# Substitutions in a minibinder for a SnoaL-like protein

The target is a SnoaL-like domain-containing protein from Mycobacteriaceae.

Target sequence: MLILEGPADGADIVTDVMGRWKAGVDFHRPEQVAALFTEDALFQGLHPDPTRGTAAIIDYYAGQPQDLWAEFALLTCRRYTAGMIVGYLAVDFHAGTRSVTSTHLTVVLVHGSTGWHIAHYHVSLIP

Starting binder sequence: QELTEEEKEAARLMALRYFEKTGDEKRSRAPLEAWLEENAEAIYKKVRLAFPDFTRKKLELFIEQMLSYAQ

In silico complex, binder last:
């Protein structure tokens, strides 16, 4: 079971970025979702082939059902440097005629000149 | 002011997700209206994350758009 040791270092940052991610997903805004990523981000969706860069992320989210929406819960996060946070989340994706896909999501956030962005995204199924 | 087509679609999606999350197969108006009243500020903040130009004036239109999907 996840042990949260009070406000984890970087939890507010992860929650803010993922809240913006959720808004882009929920309202089917693929360019807005991709803007949360670094320009050369590594991305592993629920497809077998990982991708690099924001163009592929736009294509991925543009290809999702119009009615896709997500719920997430932060399980833990760890700040490795002043500019690097790794977040681990549970994410439920709701799509189609009431399907729900339960996943674990790892994101690597990096701090650049315009704020925190996702440099690496990897989602895996929970059976 | 008017909602854009994208804002109208966002309202539709949010309303349908409300009914899905609450399990309200009848899409009852009164529970949704009460929920919207209680959660108006949270809705405004969430919509602004996706639509940065969304104004508080538009929030009333957005809420009425959501209510239009209730029975």

All structures and outcomes here are computed predictions, untested by experiment.

## 1. F51L

Problem: Is the binder predicted to bind the target better with F51L?

Solution: No, far worse. In the starting design, our baseline, binder loop residue F51 rests against target F27 and R29. With leucine, no reliable binding pose emerges. The flat aromatic ring probably suits these neighbours better than a branched side chain does.

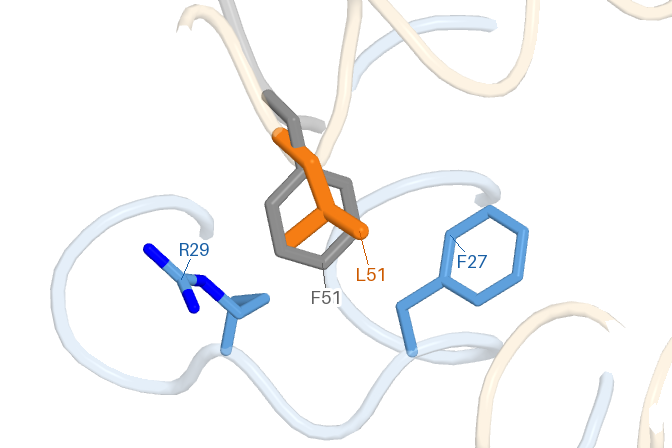
Binder substitution F51L, with the old side chain in gray, the new one in orange and target F27 and R29 in blue. Throughout, dashed lines are the polar contacts of just the one model drawn; the description keeps to bonds found in a majority of the models.

## 2. F51N

Problem: After F51N, is the binder expected to attach better than before?

Solution: No, much less well, and it cannot be placed with confidence. Asparagine is small and polar, so it presumably cannot replace the broad surface that the ring offers target F27 and R29.

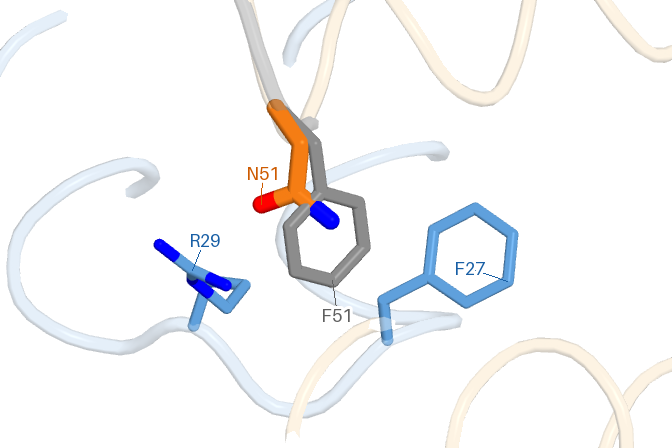
F51N laid onto the baseline pose, beside target F27 and R29.

## 3. L13V

Problem: Does L13V weaken or strengthen the binder's predicted grip?

Solution: It weakens it greatly. L13, on the binder's first helix, lies against target D67, whereas the valine design has no dependable pose. Valine is shorter and less suited to helices, and either property could matter.

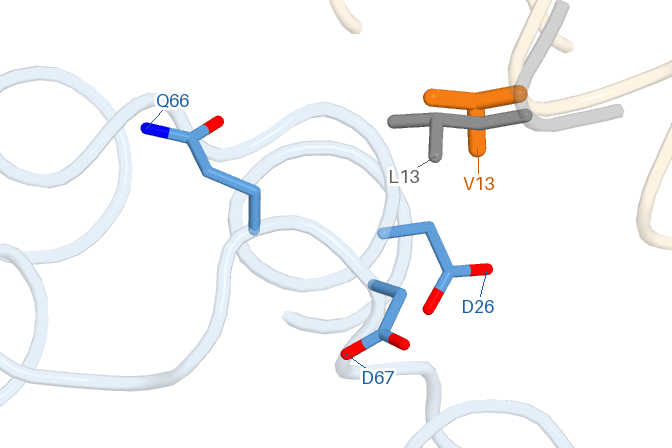
L13V near target D26, Q66 and D67.

## 4. E9R

Problem: Does the modelled binder bind better with E9R?

Solution: No, worse. Binder E9, on the first helix, only grazes target Q66, and reversing its charge leaves the pose uncertain. That faint contact does not explain the loss.

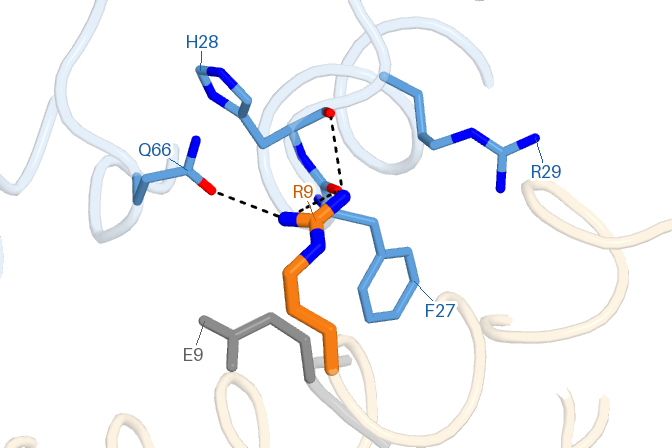
E9R with target F27, H28, R29 and Q66.

## 5. A50V

Problem: Can you say whether A50V improves predicted attachment?

Solution: It does not; the binder is expected to attach less well. A50, on the binder's second helix, sits against target A23 and F27. Valine yields no trustworthy pose, suggesting little room for its extra methyl groups.

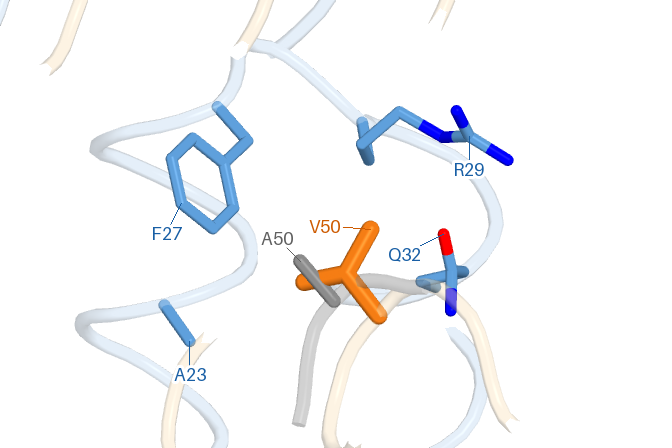
A50V among target A23, F27, R29 and Q32.

## 6. R17H

Problem: Does R17H loosen or tighten the computed grip?

Solution: It tightens it, and this design becomes the baseline. On the binder's first helix, R17 hydrogen-bonds to the backbone of target D26 and L68 and lies against D26 and W69. Histidine gives up those bonds but keeps the packing, so its compact ring may simply fit better beside the tryptophan.

Elsewhere, binder K46 now touches target D26, and binder E20 meets target G96 while approaching the like-charged D67.

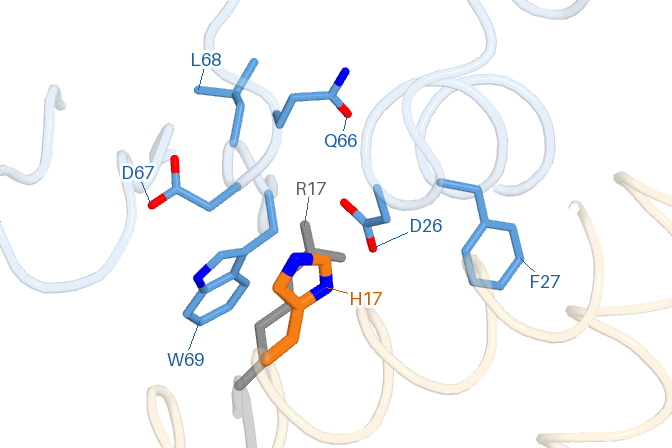
R17H with target D26, L68 and W69 among its neighbours.

## 7. L49V

Problem: Is binding predicted to be better with L49V?

Solution: No, far worse. L49, on the binder's second helix, contacts target R20 and A23, and so does valine. The contacts leave this loss unexplained, though shorter reach or a poorer helix could contribute.

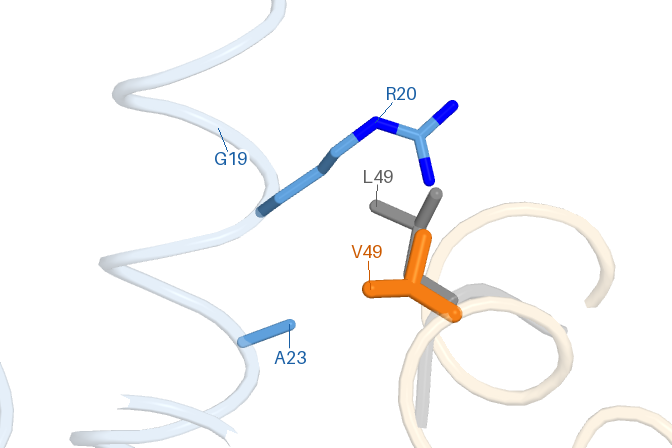
L49V beside target G19, R20 and A23.

## 8. L49Y and A50N

Problem: After L49Y and A50N together, is the binder expected to attach better?

Solution: No, far less well. In the baseline, binder L49 meets target R20 and A23, and binder A50 meets target F27. The new design has no convincing pose. Asparagine may crowd position 50, as valine seems to, but this pair cannot show which substitution is responsible.

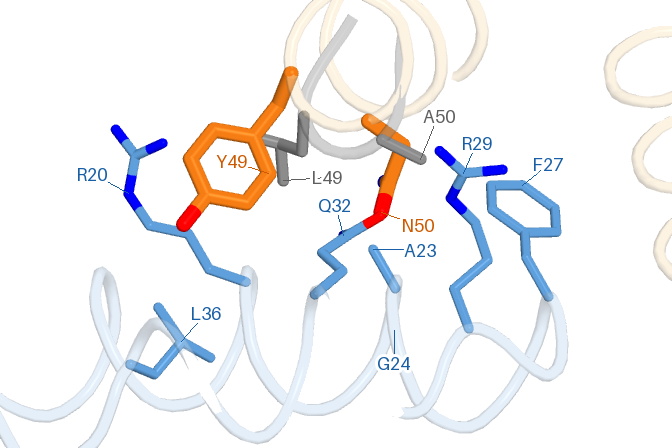
L49Y and A50N overlaid on the baseline pose, near target R20, A23 and F27.

## 9. E9D and F51D

Problem: Do E9D and F51D weaken or strengthen the predicted grip?

Solution: They weaken it sharply, leaving the binder's placement unresolved. Binder E9 only brushes target Q66, while binder F51 leans on target R29. Losing the ring is the likelier cause, given designs 1 and 2, although neither substitution is tested alone.

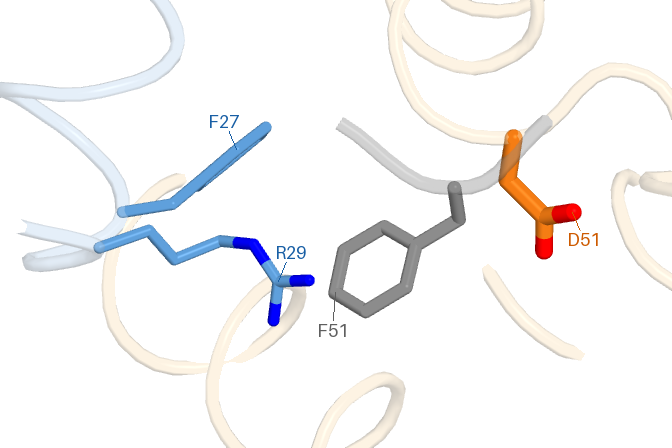
F51D superimposed on the baseline pose, with target F27 and R29.

## 10. R27G and L49Y

Problem: Is the binder predicted to bind better with R27G and L49Y?

Solution: Yes, far better, and both substitutions enter the baseline. Binder Y49 keeps leucine's contacts with target R20 and A23, reaches G19 and hydrogen-bonds to D16. Binder loop position 27 makes no lasting target contact as either arginine or glycine. Binder E20 also loses its close approach to the negative target D67.

Tyrosine's reach and hydroxyl offer a plausible explanation, but glycine could help by altering the loop, so the credit belongs to the pair.

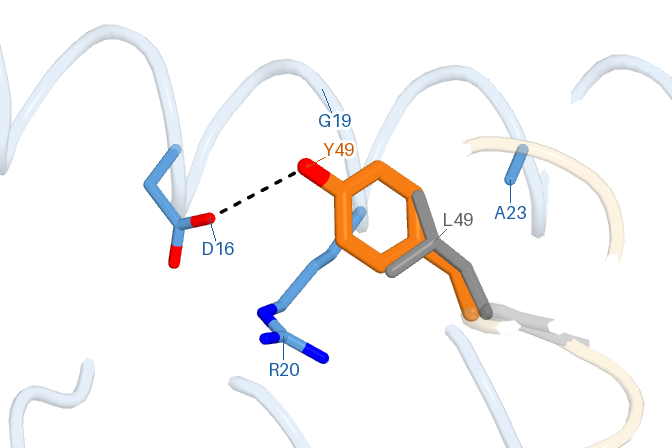
L49Y with target D16, G19, R20 and A23.

## 11. A50F

Problem: Does the modelled binder attach better after A50F?

Solution: No, much less well. Binder A50 nestles against target F27 and has a backbone hydrogen bond with target R29. Phenylalanine gives no reliable pose. Like the valine and asparagine designs, this suggests a space too tight for larger side chains.

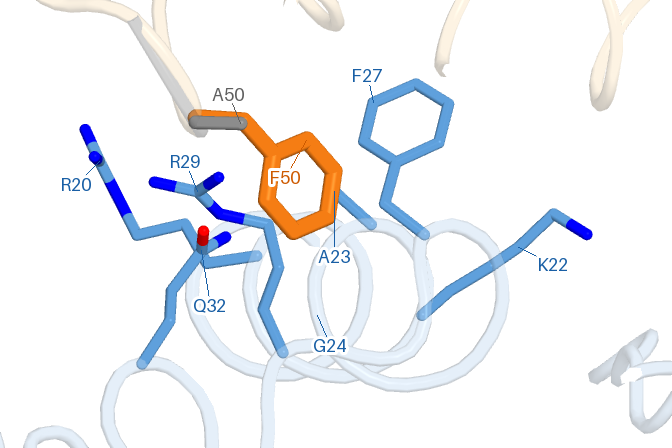
A50F laid onto the baseline pose, near target A23, F27 and R29.

## 12. Y49F

Problem: Does Y49F weaken or strengthen the computed hold on the target?

Solution: It weakens it. Removing the hydroxyl removes the hydrogen bond to target D16. The ring keeps target R20 but trades G19 and A23 for Q32 and L36, with a backbone hydrogen bond to Q32.

Binder F51 and P52 gain contact with target F27 and Q32, respectively. Meanwhile, binder L13 loses target F27, and binder E20 loses its bond to target W69 and contact with G96. The hydroxyl may therefore help position the whole binder.

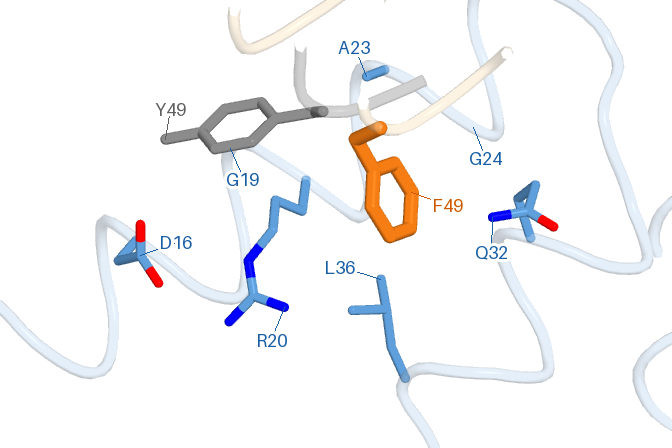
Y49F with target D16, R20, Q32 and L36.

## 13. E20L

Problem: Is predicted binding better with E20L?

Solution: No, far worse. E20, on the binder's first helix, hydrogen-bonds to target W69 and touches W69, G96 and T97. Leucine retains only the packing with W69 and G96. The lost bond could matter, or a bulky nonpolar group may sit poorly against this target loop.

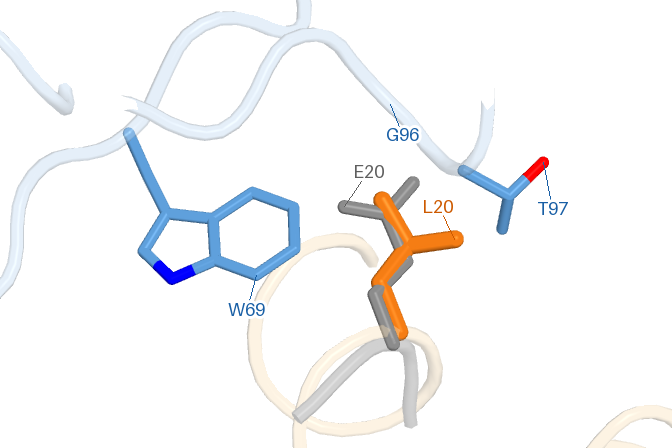
E20L beside target W69, G96 and T97.

## 14. L13A

Problem: After L13A, is the binder expected to attach more firmly?

Solution: No, far less firmly. In this baseline, binder L13 lies against target F27. With alanine the pose becomes uncertain, probably because a methyl group is too short to maintain that hydrophobic contact.

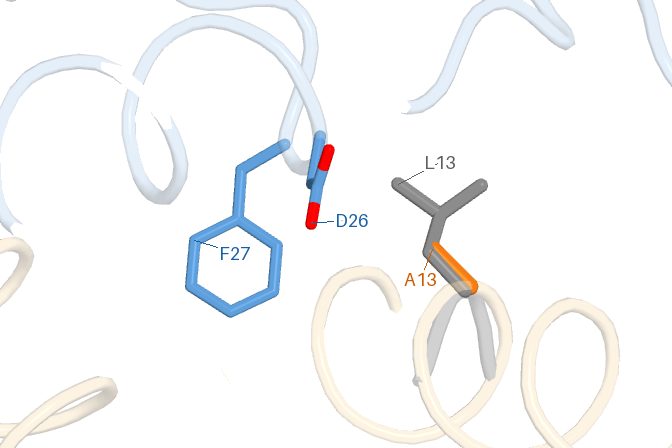
L13A overlaid on the baseline pose, with target D26 and F27.

## 15. E20I and F51D

Problem: Do E20I and F51D loosen or tighten the predicted grip?

Solution: They loosen it greatly. Binder E20 contacts target W69, G96 and T97, and binder F51 contacts target R29, but the new design cannot be reliably placed. Either substitution could be harmful: isoleucine resembles the leucine of design 13, and F51D again removes the ring.

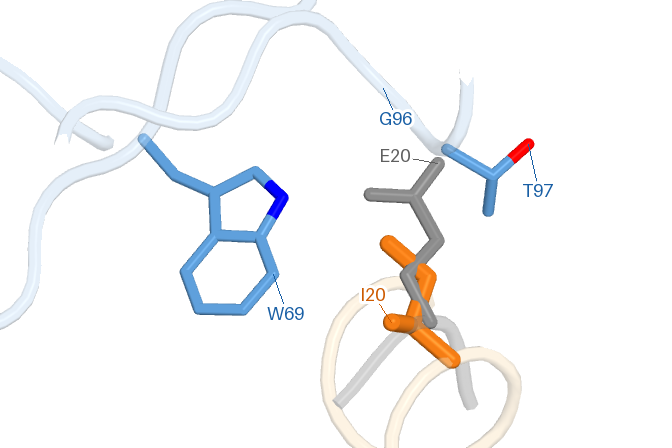
E20I superimposed on the baseline pose, near target W69, G96 and T97.

## 16. L13V

Problem: Is the current baseline predicted to bind better with L13V?

Solution: No, worse. Unlike in design 3, the binder keeps a pose, and valine touches target F27 as leucine does. The contacts alone do not explain the drop, but both valine and alanine point to a need for leucine's length.

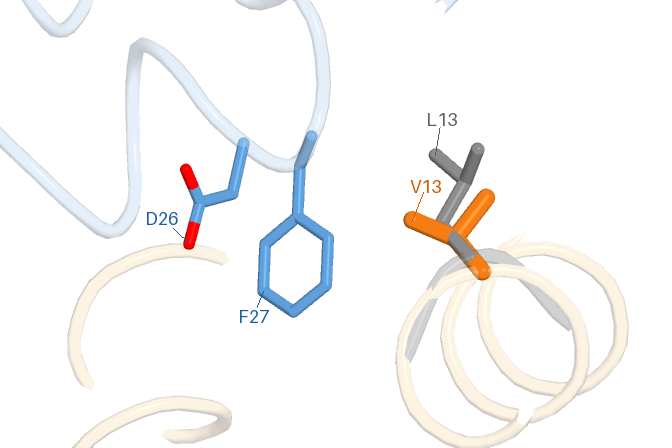
L13V beside target D26 and F27.

## 17. K46H

Problem: Does the modelled binder attach better after K46H?

Solution: Yes, it attaches better, and K46H joins the baseline. K46, on the binder's second helix, touches target A23, D26 and F27 and forms a salt bridge with D26, but sits near the positive target K22. Histidine keeps that packing, hydrogen-bonds to D26 and also rests against K22, while binder Y49 loses contact with target A23. Being mostly neutral, histidine probably eases repulsion while still giving the aspartate a partner.

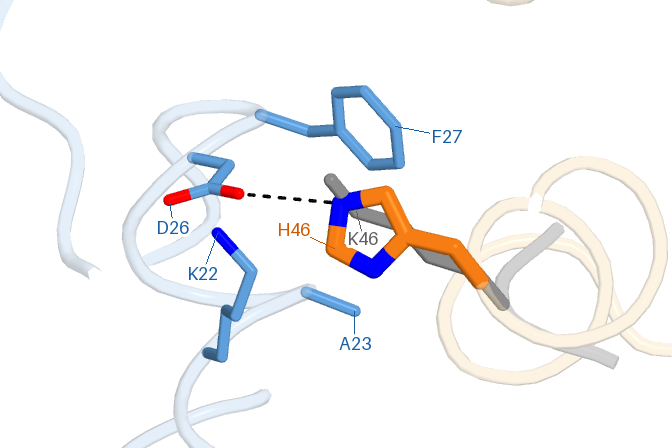
K46H with target K22, A23, D26 and F27.

## 18. E20A

Problem: Does E20A weaken or strengthen the predicted grip?

Solution: Neither; it is essentially unchanged, and the baseline keeps E20. This glutamate hydrogen-bonds to target W69 and touches G96 and T97, but lies near the negative D67. Alanine only skims target W69, G96 and T97. Relief from repulsion may offset the lost contacts. Since the hydrogen bond appears dispensable, leucine's earlier loss more likely reflects its nonpolar bulk, although the baselines differ.

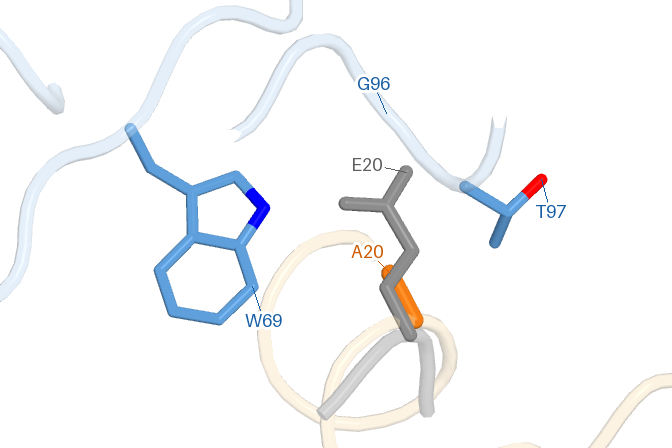
E20A beside target W69, G96 and T97.

## What this target wants from a binder

The best design is design 17, which carries R17H, R27G, K46H and L49Y. It is predicted to bind far better than the start, with a confidently modelled interface.

Final binder sequence: QELTEEEKEAARLMALHYFEKTGDEKGSRAPLEAWLEENAEAIYKHVRYAFPDFTRKKLELFIEQMLSYAQ

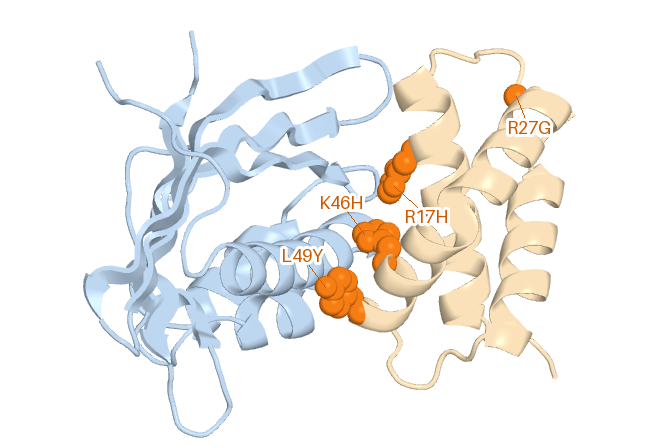
The final complex, with the target in pale blue, the binder in pale orange and the side chains that differ from the start as orange spheres.

The predictions favor a binder that surrounds target F27, here with binder A10, L13, M14, H46 and A50. Position 13 does best with leucine's reach, and position 50 with alanine's small size. Nearby, binder F51 lays an aromatic ring against target R29.

Around this centre, they favor rings with polar groups: binder H17 against target D26 and W69, binder H46 beside target K22 and D26, and binder Y49 with its hydroxyl bonded to target D16. Binder E6 and K21 form salt bridges with target R29 and E71, respectively, though their importance is untested, as is the separate effect of binder G27. Binder position 20 accepts glutamate or alanine.

On the binder, the predictions argue against shortening L13, enlarging A50, removing the ring of F51, placing valine or phenylalanine at 49, putting arginine at 9, or adding nonpolar bulk at 20.